How does a binder grip a surface where acidic side chains, which prefer water, sit beside greasy ones, which prefer to be buried? That is the problem posed by this site on the benzene/toluene dioxygenase ferredoxin subunit from Nevskiaceae.

The target sequence: MGQRIHACNVQELADGEKRVVANAPLALAVCRVKDEWFAFENNCTHEDFPLTEGAVDGTEIECALHGARFCLRTGEIRAVPASCPIRVFPVHVNGDAVYVELP

The starting binder, a 121-residue nanobody: QVQLVESGGGVVQPGRSLRLSCAASGFTYSPVSMGWYRQAPGKQRELVASIYIKSSYINYADSVKGRFTISRDNSKNTMYLQMNSLKPEDTAVYYCAKTVRDSDGYLLGYWGQGTQVTVSS

All structures and outcomes here are computed, not measured, so real binding may differ. Numbering is sequential along each chain, with no antibody scheme. Residues belong to the binder unless marked as the target's. A script picks each trial's substitutions and applies them to the parent, the best design so far.

## Trial 1: Y52→F/L107→N/G109→E

Y52 sits in CDR2, and L107 and G109 in CDR3. Their contacts are unknown, since the starting design has no reliable placement on the target.

Q: In predicted binding, is this variant an improvement or a regression?

A: A regression. It also lacks a reliable placement, so no contacts explain the drop.

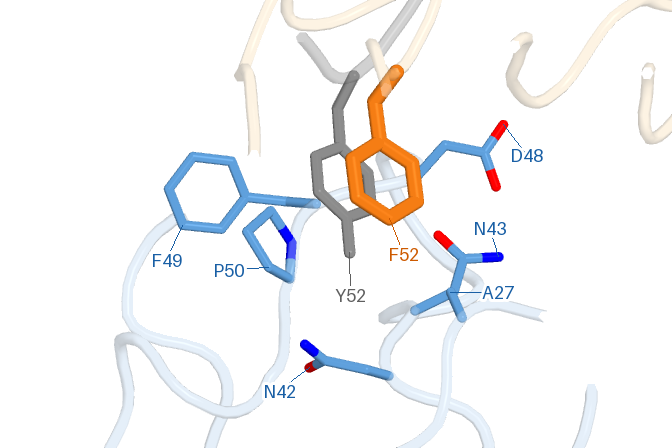
Y52→F near target D48, F49 and P50, with the old side chain gray, the new one orange and target residues blue. Each close-up shows one of several predicted models, with close polar atoms joined by dashes; some don't hold up in repeat predictions, and the text doesn't count them.

## Trial 2: S55→Y

A small CDR2 serine with no known partner becomes a large aromatic.

Q: Is the S55→Y variant expected to be a poorer binder than the parent?

A: Yes, a poorer binder. Where it docks remains uncertain, as does the reason.

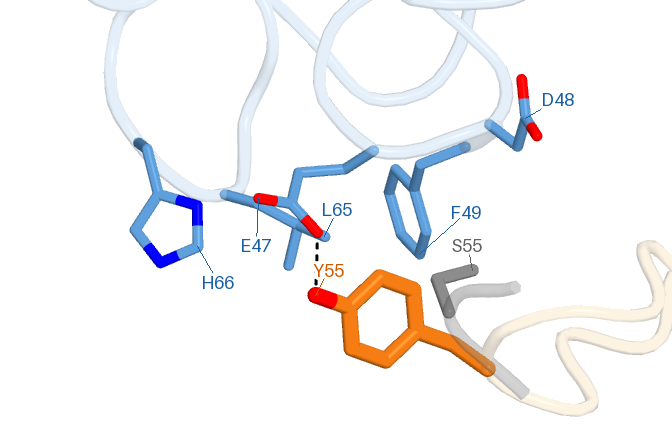
S55→Y with target E47, D48 and L65.

## Trial 3: T99→E

This puts a negative charge early in CDR3, where the threonine's contacts are unknown.

Q: Does T99→E reduce predicted binding?

A: Yes, it reduces it. An acidic site might repel another acid, but there is no trustworthy pose to check.

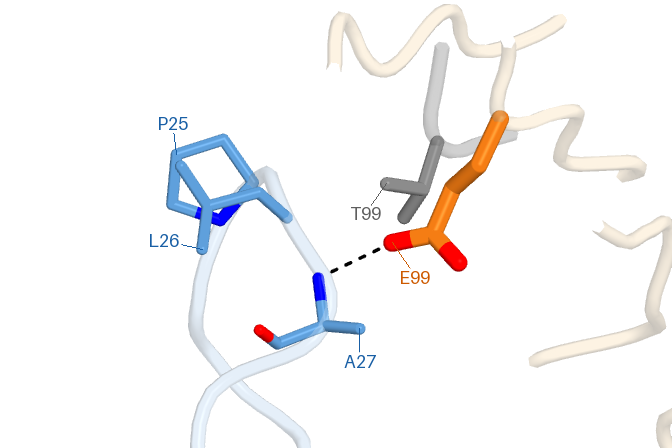
T99→E with target P25, L26 and A27.

## Trial 4: S55→T/L107→I

Both substitutions add branching near the backbone, at CDR2 and CDR3 positions without established contacts.

Q: Does the pair make the modelled association less stable?

A: Yes, less stable. The binder still finds no definite seat, leaving the cause unclear. The starting design remains the parent.

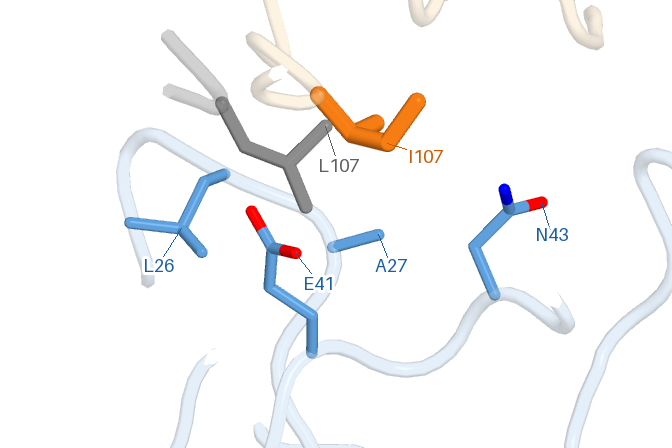
L107→I with target L26, A27, E41 and N43.

## Trial 5: S55→Y/G109→M

The CDR2 tyrosine returns, alongside a methionine in CDR3. Neither old residue has a known partner.

Q: A basic question, but what does this do to predicted affinity?

A: It raises it greatly, and the variant becomes the parent. A credible pose appears. Y55 hydrogen-bonds to target E47 and rests against target E47 and L65. M109 forms a backbone-to-backbone hydrogen bond with target P25 and lies along target P25, L26 and A27.

Since S55→Y alone fares worse, M109 makes the difference, perhaps in cooperation with Y55. Methionine probably covers this nonpolar patch while steadying a backbone that glycine leaves floppy.

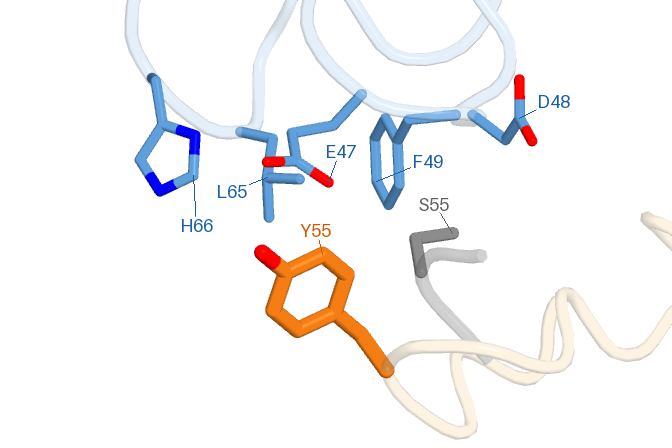
S55→Y with target E47, F49 and L65.

## Trial 6: D104→G/L108→Y

In CDR3, the backbone of D104 hydrogen-bonds to target R87, while L108 grazes target P25 and L26.

Q: Is the computed result an improvement in binding or a regression?

A: A large regression. The binder loses its defined pose. Glycine may loosen the loop facing target R87, but this trial cannot separate the two substitutions.

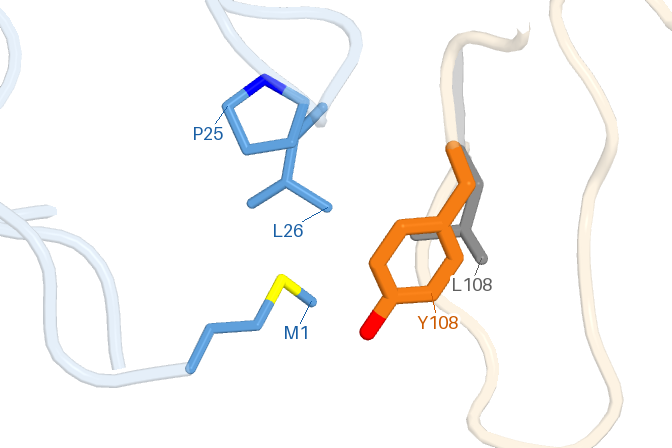
L108→Y with target M1, P25 and L26.

## Trial 7: R101→T

R101, in CDR3, forms a salt bridge with target D48.

Q: Is the R101→T variant predicted to bind more poorly than the parent?

A: Yes, more poorly. T101 makes no lasting contact, and framework Q44 loses its hydrogen bond to the backbone of target H6. Threonine presumably lacks the reach and charge to engage the target's acids.

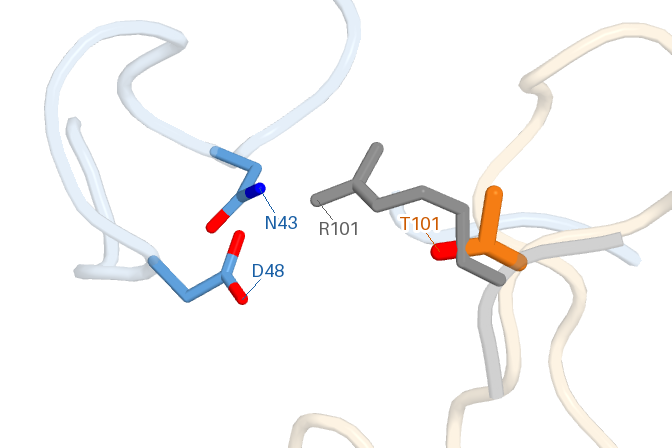
R101→T with target N43 and D48.

## Trial 8: Y57→V/D102→G/L108→Y

Y57 in CDR2 leans on target F49. In CDR3, D102 has no regular partner and L108 only brushes target P25 and L26.

Q: Does this trio reduce modelled binding?

A: No, it increases it, and all three carry forward. V57 and G102 make no consistent contact, while Y108 lies against target M1 and L26. The pose shifts: Q44 meets target R19, L47 meets target E53 and Y52 meets target D48. Among the losses are Y37's contact with target A22 and K54's salt bridge to target E47.

The larger ring at 108 may cover target L26 better, though no substitution earns sole credit. Its presence here points suspicion at D104→G in trial 6.

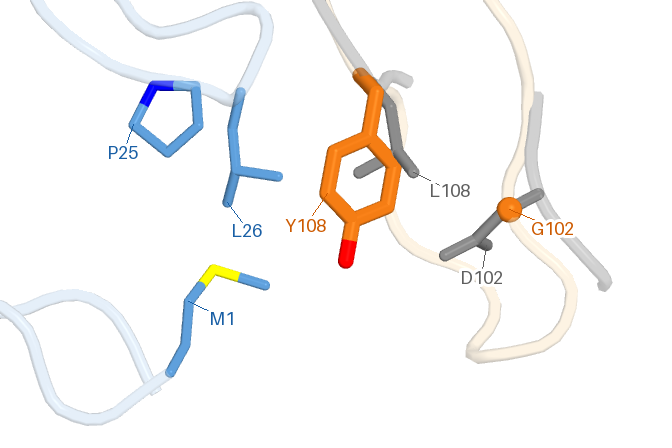
L108→Y and D102→G with target M1, P25 and L26.

## Trial 9: Y108→D

The CDR3 ring resting on target M1 and L26 becomes a short acid.

Q: Is the association expected to become less stable?

A: Yes, far less stable, and no dependable pose remains. A charge is costly to bury against nonpolar side chains, which probably compounds the loss of the ring.

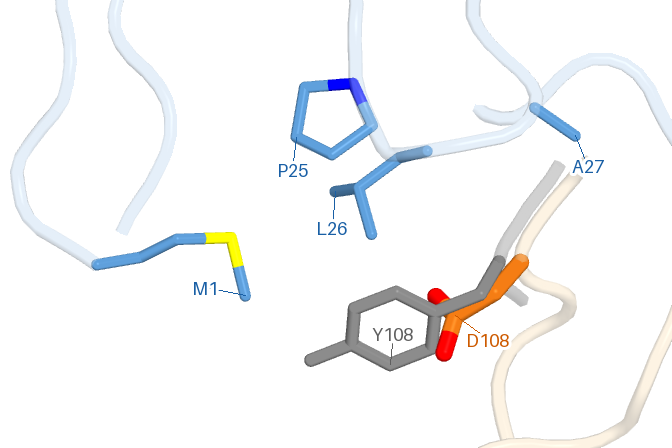
Y108→D, laid onto the parent's pose, with target M1, P25 and L26.

## Trial 10: Y52→P

Y52 in CDR2 presses against target D48, F49 and P50.

Q: Simply put, what does Y52→P do to computed affinity?

A: It raises it, giving a new parent. P52 only skims target E47 and D48, but its neighbors gain. S50 settles against target F49, and Y55 contacts target D48 and hydrogen-bonds to the backbone of target H46. L107's backbone loses a hydrogen bond to target E41. A compact, rigid proline may shape CDR2 so that the rest of the loop fits better.

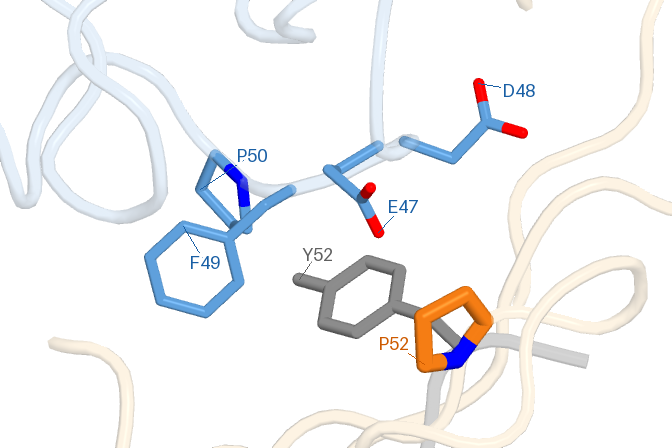
Y52→P with target E47, D48, F49 and P50.

## Trial 11: S50→T/Y106→P

S50 in CDR2 touches target F49. Y106 in CDR3 nestles among target L26, R87, F89 and P103.

Q: For predicted binding, is this a step forward or back?

A: A step back. P106 keeps only target L26, and T50 hardly reaches target F49 and P50. Y55 lets go of target H46, E47 and D48, although L107 regains its bond to target E41. Losing the broad ring at 106 is a plausible cause, but T50 may also disturb CDR2.

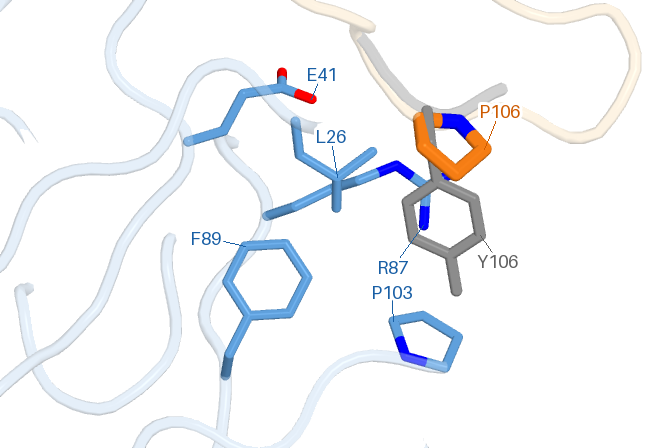
Y106→P with target L26, R87, F89 and P103.

## Trial 12: P52→Y/S103→R/Y108→T

P52 lightly touches target E47 and D48. In CDR3, S103 has no steady partner and Y108 covers target L26.

Q: Is this variant modelled as a poorer binder than the parent?

A: Yes, a much poorer one. Y52 meets target F49 and P50, R103 finds no partner, and T108 just grazes target P25. The pose shifts, so that K54 and Y55 bond to target E47 while Q44 leaves target R19 and L47 leaves target F49 and P50. Those framework losses may matter, but the three substitutions cannot be separated.

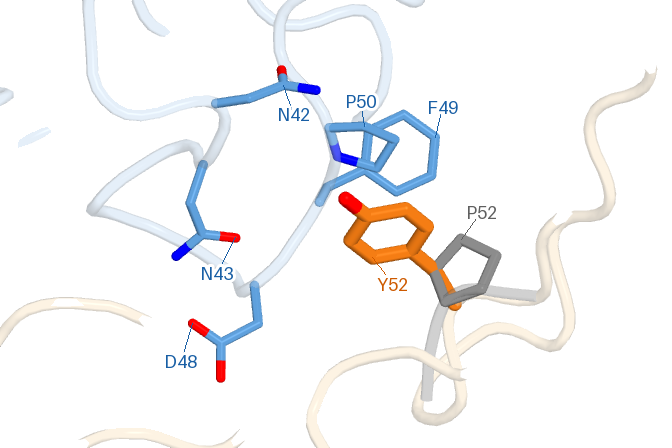
P52→Y, with the parent laid onto the variant's pose, near target D48, F49 and P50.

## Trial 13: P52→Y/Y108→L

The proline skimming target E47 and D48 and the tyrosine on target L26 both revert to their starting residues.

Q: Does the double reversion reduce expected binding?

A: Yes, sharply. Y52 again contacts target D48, F49 and P50, while L108 scarcely meets target P25 and L26. The pose shifts, and Q44 and L47 lose the same contacts as in trial 12. A large drop therefore occurs without R103, suggesting that P52 and Y108 between them support the favored orientation.

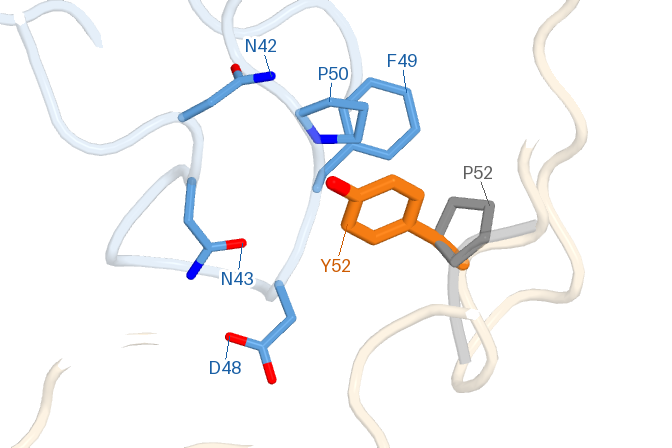
P52→Y, with the parent laid onto the variant's pose, near target N43, D48 and F49.

## Trial 14: V32→I

V32, in CDR1, sits against target D48.

Q: Does V32→I destabilize the predicted complex?

A: No, stability is about the same, and the parent stays. I32 also touches target D48, while Y55 loses its contact with that residue. The extra carbon seems to add little.

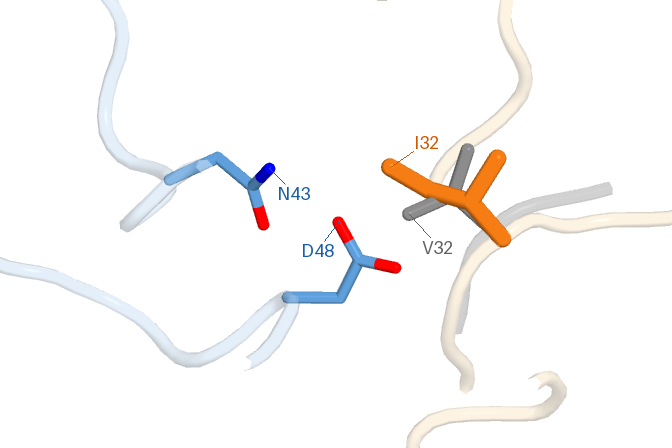
V32→I with target N43 and D48.

## Trial 15: M109→G

M109 in CDR3 pairs its backbone with that of target P25 and rests on target A27.

Q: What does removing this side chain do to modelled affinity?

A: It reduces it greatly, and the binder can no longer be placed with confidence. This single substitution isolates the importance of M109. Glycine could make the same backbone bond in principle, so methionine likely supplies the packing and restraint that hold it in place.

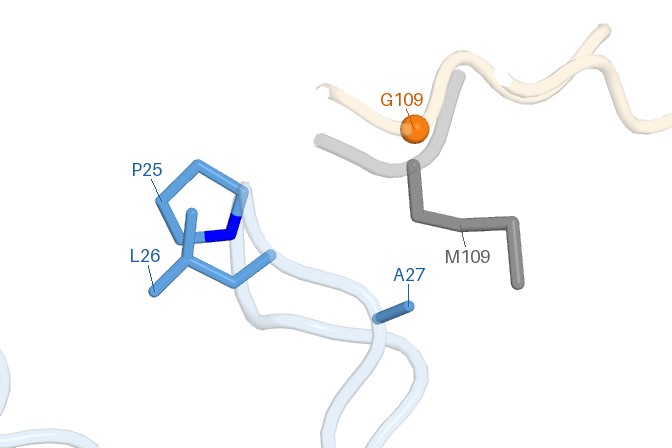
M109→G, laid onto the parent's pose, with target P25, L26 and A27.

## Trial 16: V32→R

The CDR1 valine touching target D48 becomes long and positively charged.

Q: Is V32→R an improvement or a regression in computed binding?

A: Neither; it performs on par and is not kept. R32 retains the contact and adds a salt bridge to target D48, but Y55 loses its touch there. The cost of ordering arginine and stripping away its water may cancel the gain.

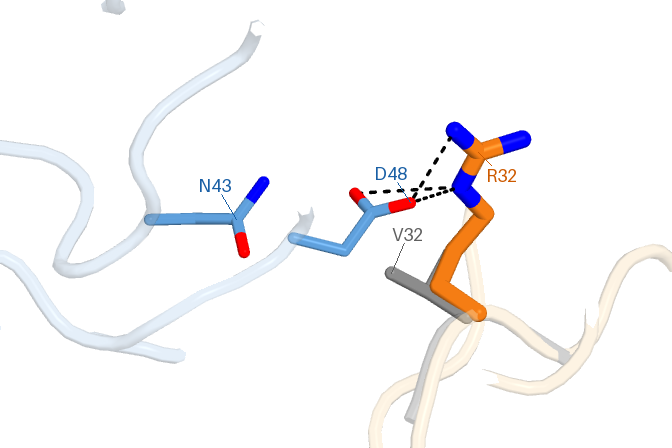
V32→R with target N43 and D48.

## Trial 17: Y55→S/Y108→I

Y55 hydrogen-bonds to the backbone of target H46 and lies against target E47 and D48. Y108 covers target L26.

Q: Is this variant a poorer predicted binder than the parent?

A: Yes, a poorer binder. S55 has no lasting contact, and I108 only brushes target P25, L26 and A27, though L107 recovers its bond to target E41. Both smaller side chains appear to fall short of the surface, and their shares of the loss are unknown.

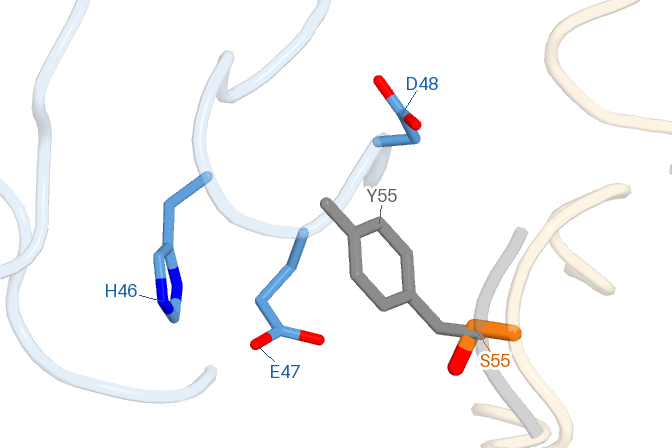
Y55→S with target H46, E47 and D48.

## Trial 18: S50→G

S50, in CDR2, rests against target F49.

Q: Does S50→G reduce predicted binding?

A: No, binding holds, and the parent is retained. G50 loses the contact and Y55 leaves target D48, but P52 closes on target D48 and Q44 hydrogen-bonds to the backbone of target K18. These small adjustments may offset each other.

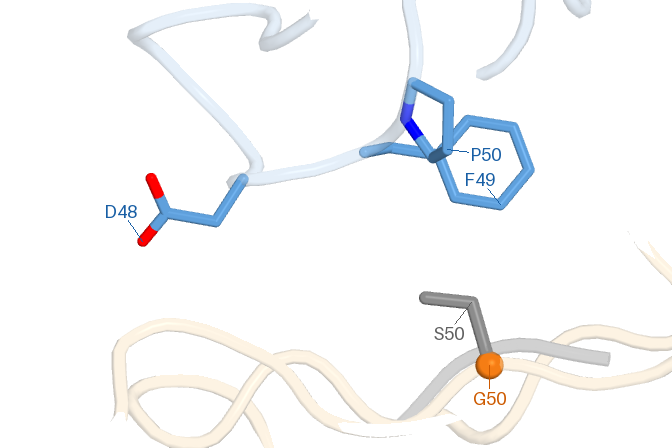
S50→G with target D48, F49 and P50.

## What this target wants

The best design comes from trial 10. It carries Y52→P/S55→Y/Y57→V/D102→G/L108→Y/G109→M, has a confidently modelled interface, and is predicted to bind far better than the start.

Its sequence: QVQLVESGGGVVQPGRSLRLSCAASGFTYSPVSMGWYRQAPGKQRELVASIPIKYSVINYADSVKGRFTISRDNSKNTMYLQMNSLKPEDTAVYYCAKTVRGSDGYLYMYWGQGTQVTVSS

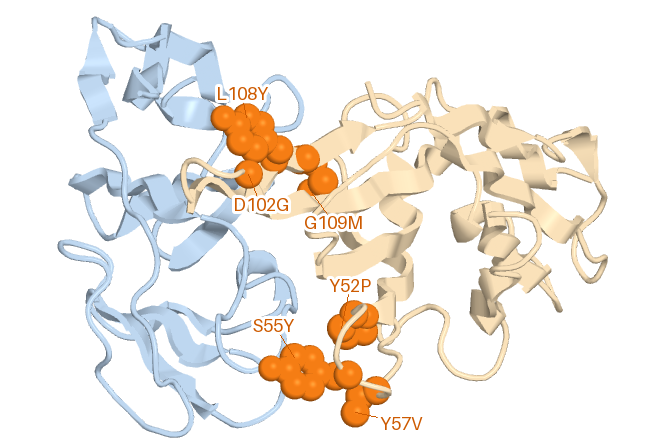
The whole final complex, with the target pale blue, the binder pale orange and side chains that differ from the start as orange spheres.

The predictions favor a CDR3 that combines backbone pairing with nonpolar cover. L107 and M109 bond to the backbones of target A27 and P25, respectively, with methionine strongly preferred over glycine at 109. Aromatic Y106 and Y108 both cover target L26. Position 101 favors a long, positive side chain, which in the final model pairs with target E41 despite the like charge of target R87 nearby.

Along the target's acidic loop, the predictions favor a compact proline at 52 and, with M109 present, a tyrosine at 55, which offers both a ring and a hydrogen bond. Framework Q44, R45, L47 and W111 extend the interface, though no trial tests them. Positions 32 and 50 look more forgiving, accepting isoleucine or arginine at 32 and glycine at 50.

The changes to avoid, by these predictions, are glycine at 109, an acid at 108 and threonine at 101. Combinations that remove the rings at 55, 106 or 108, or put glycine at 104, also fare worse.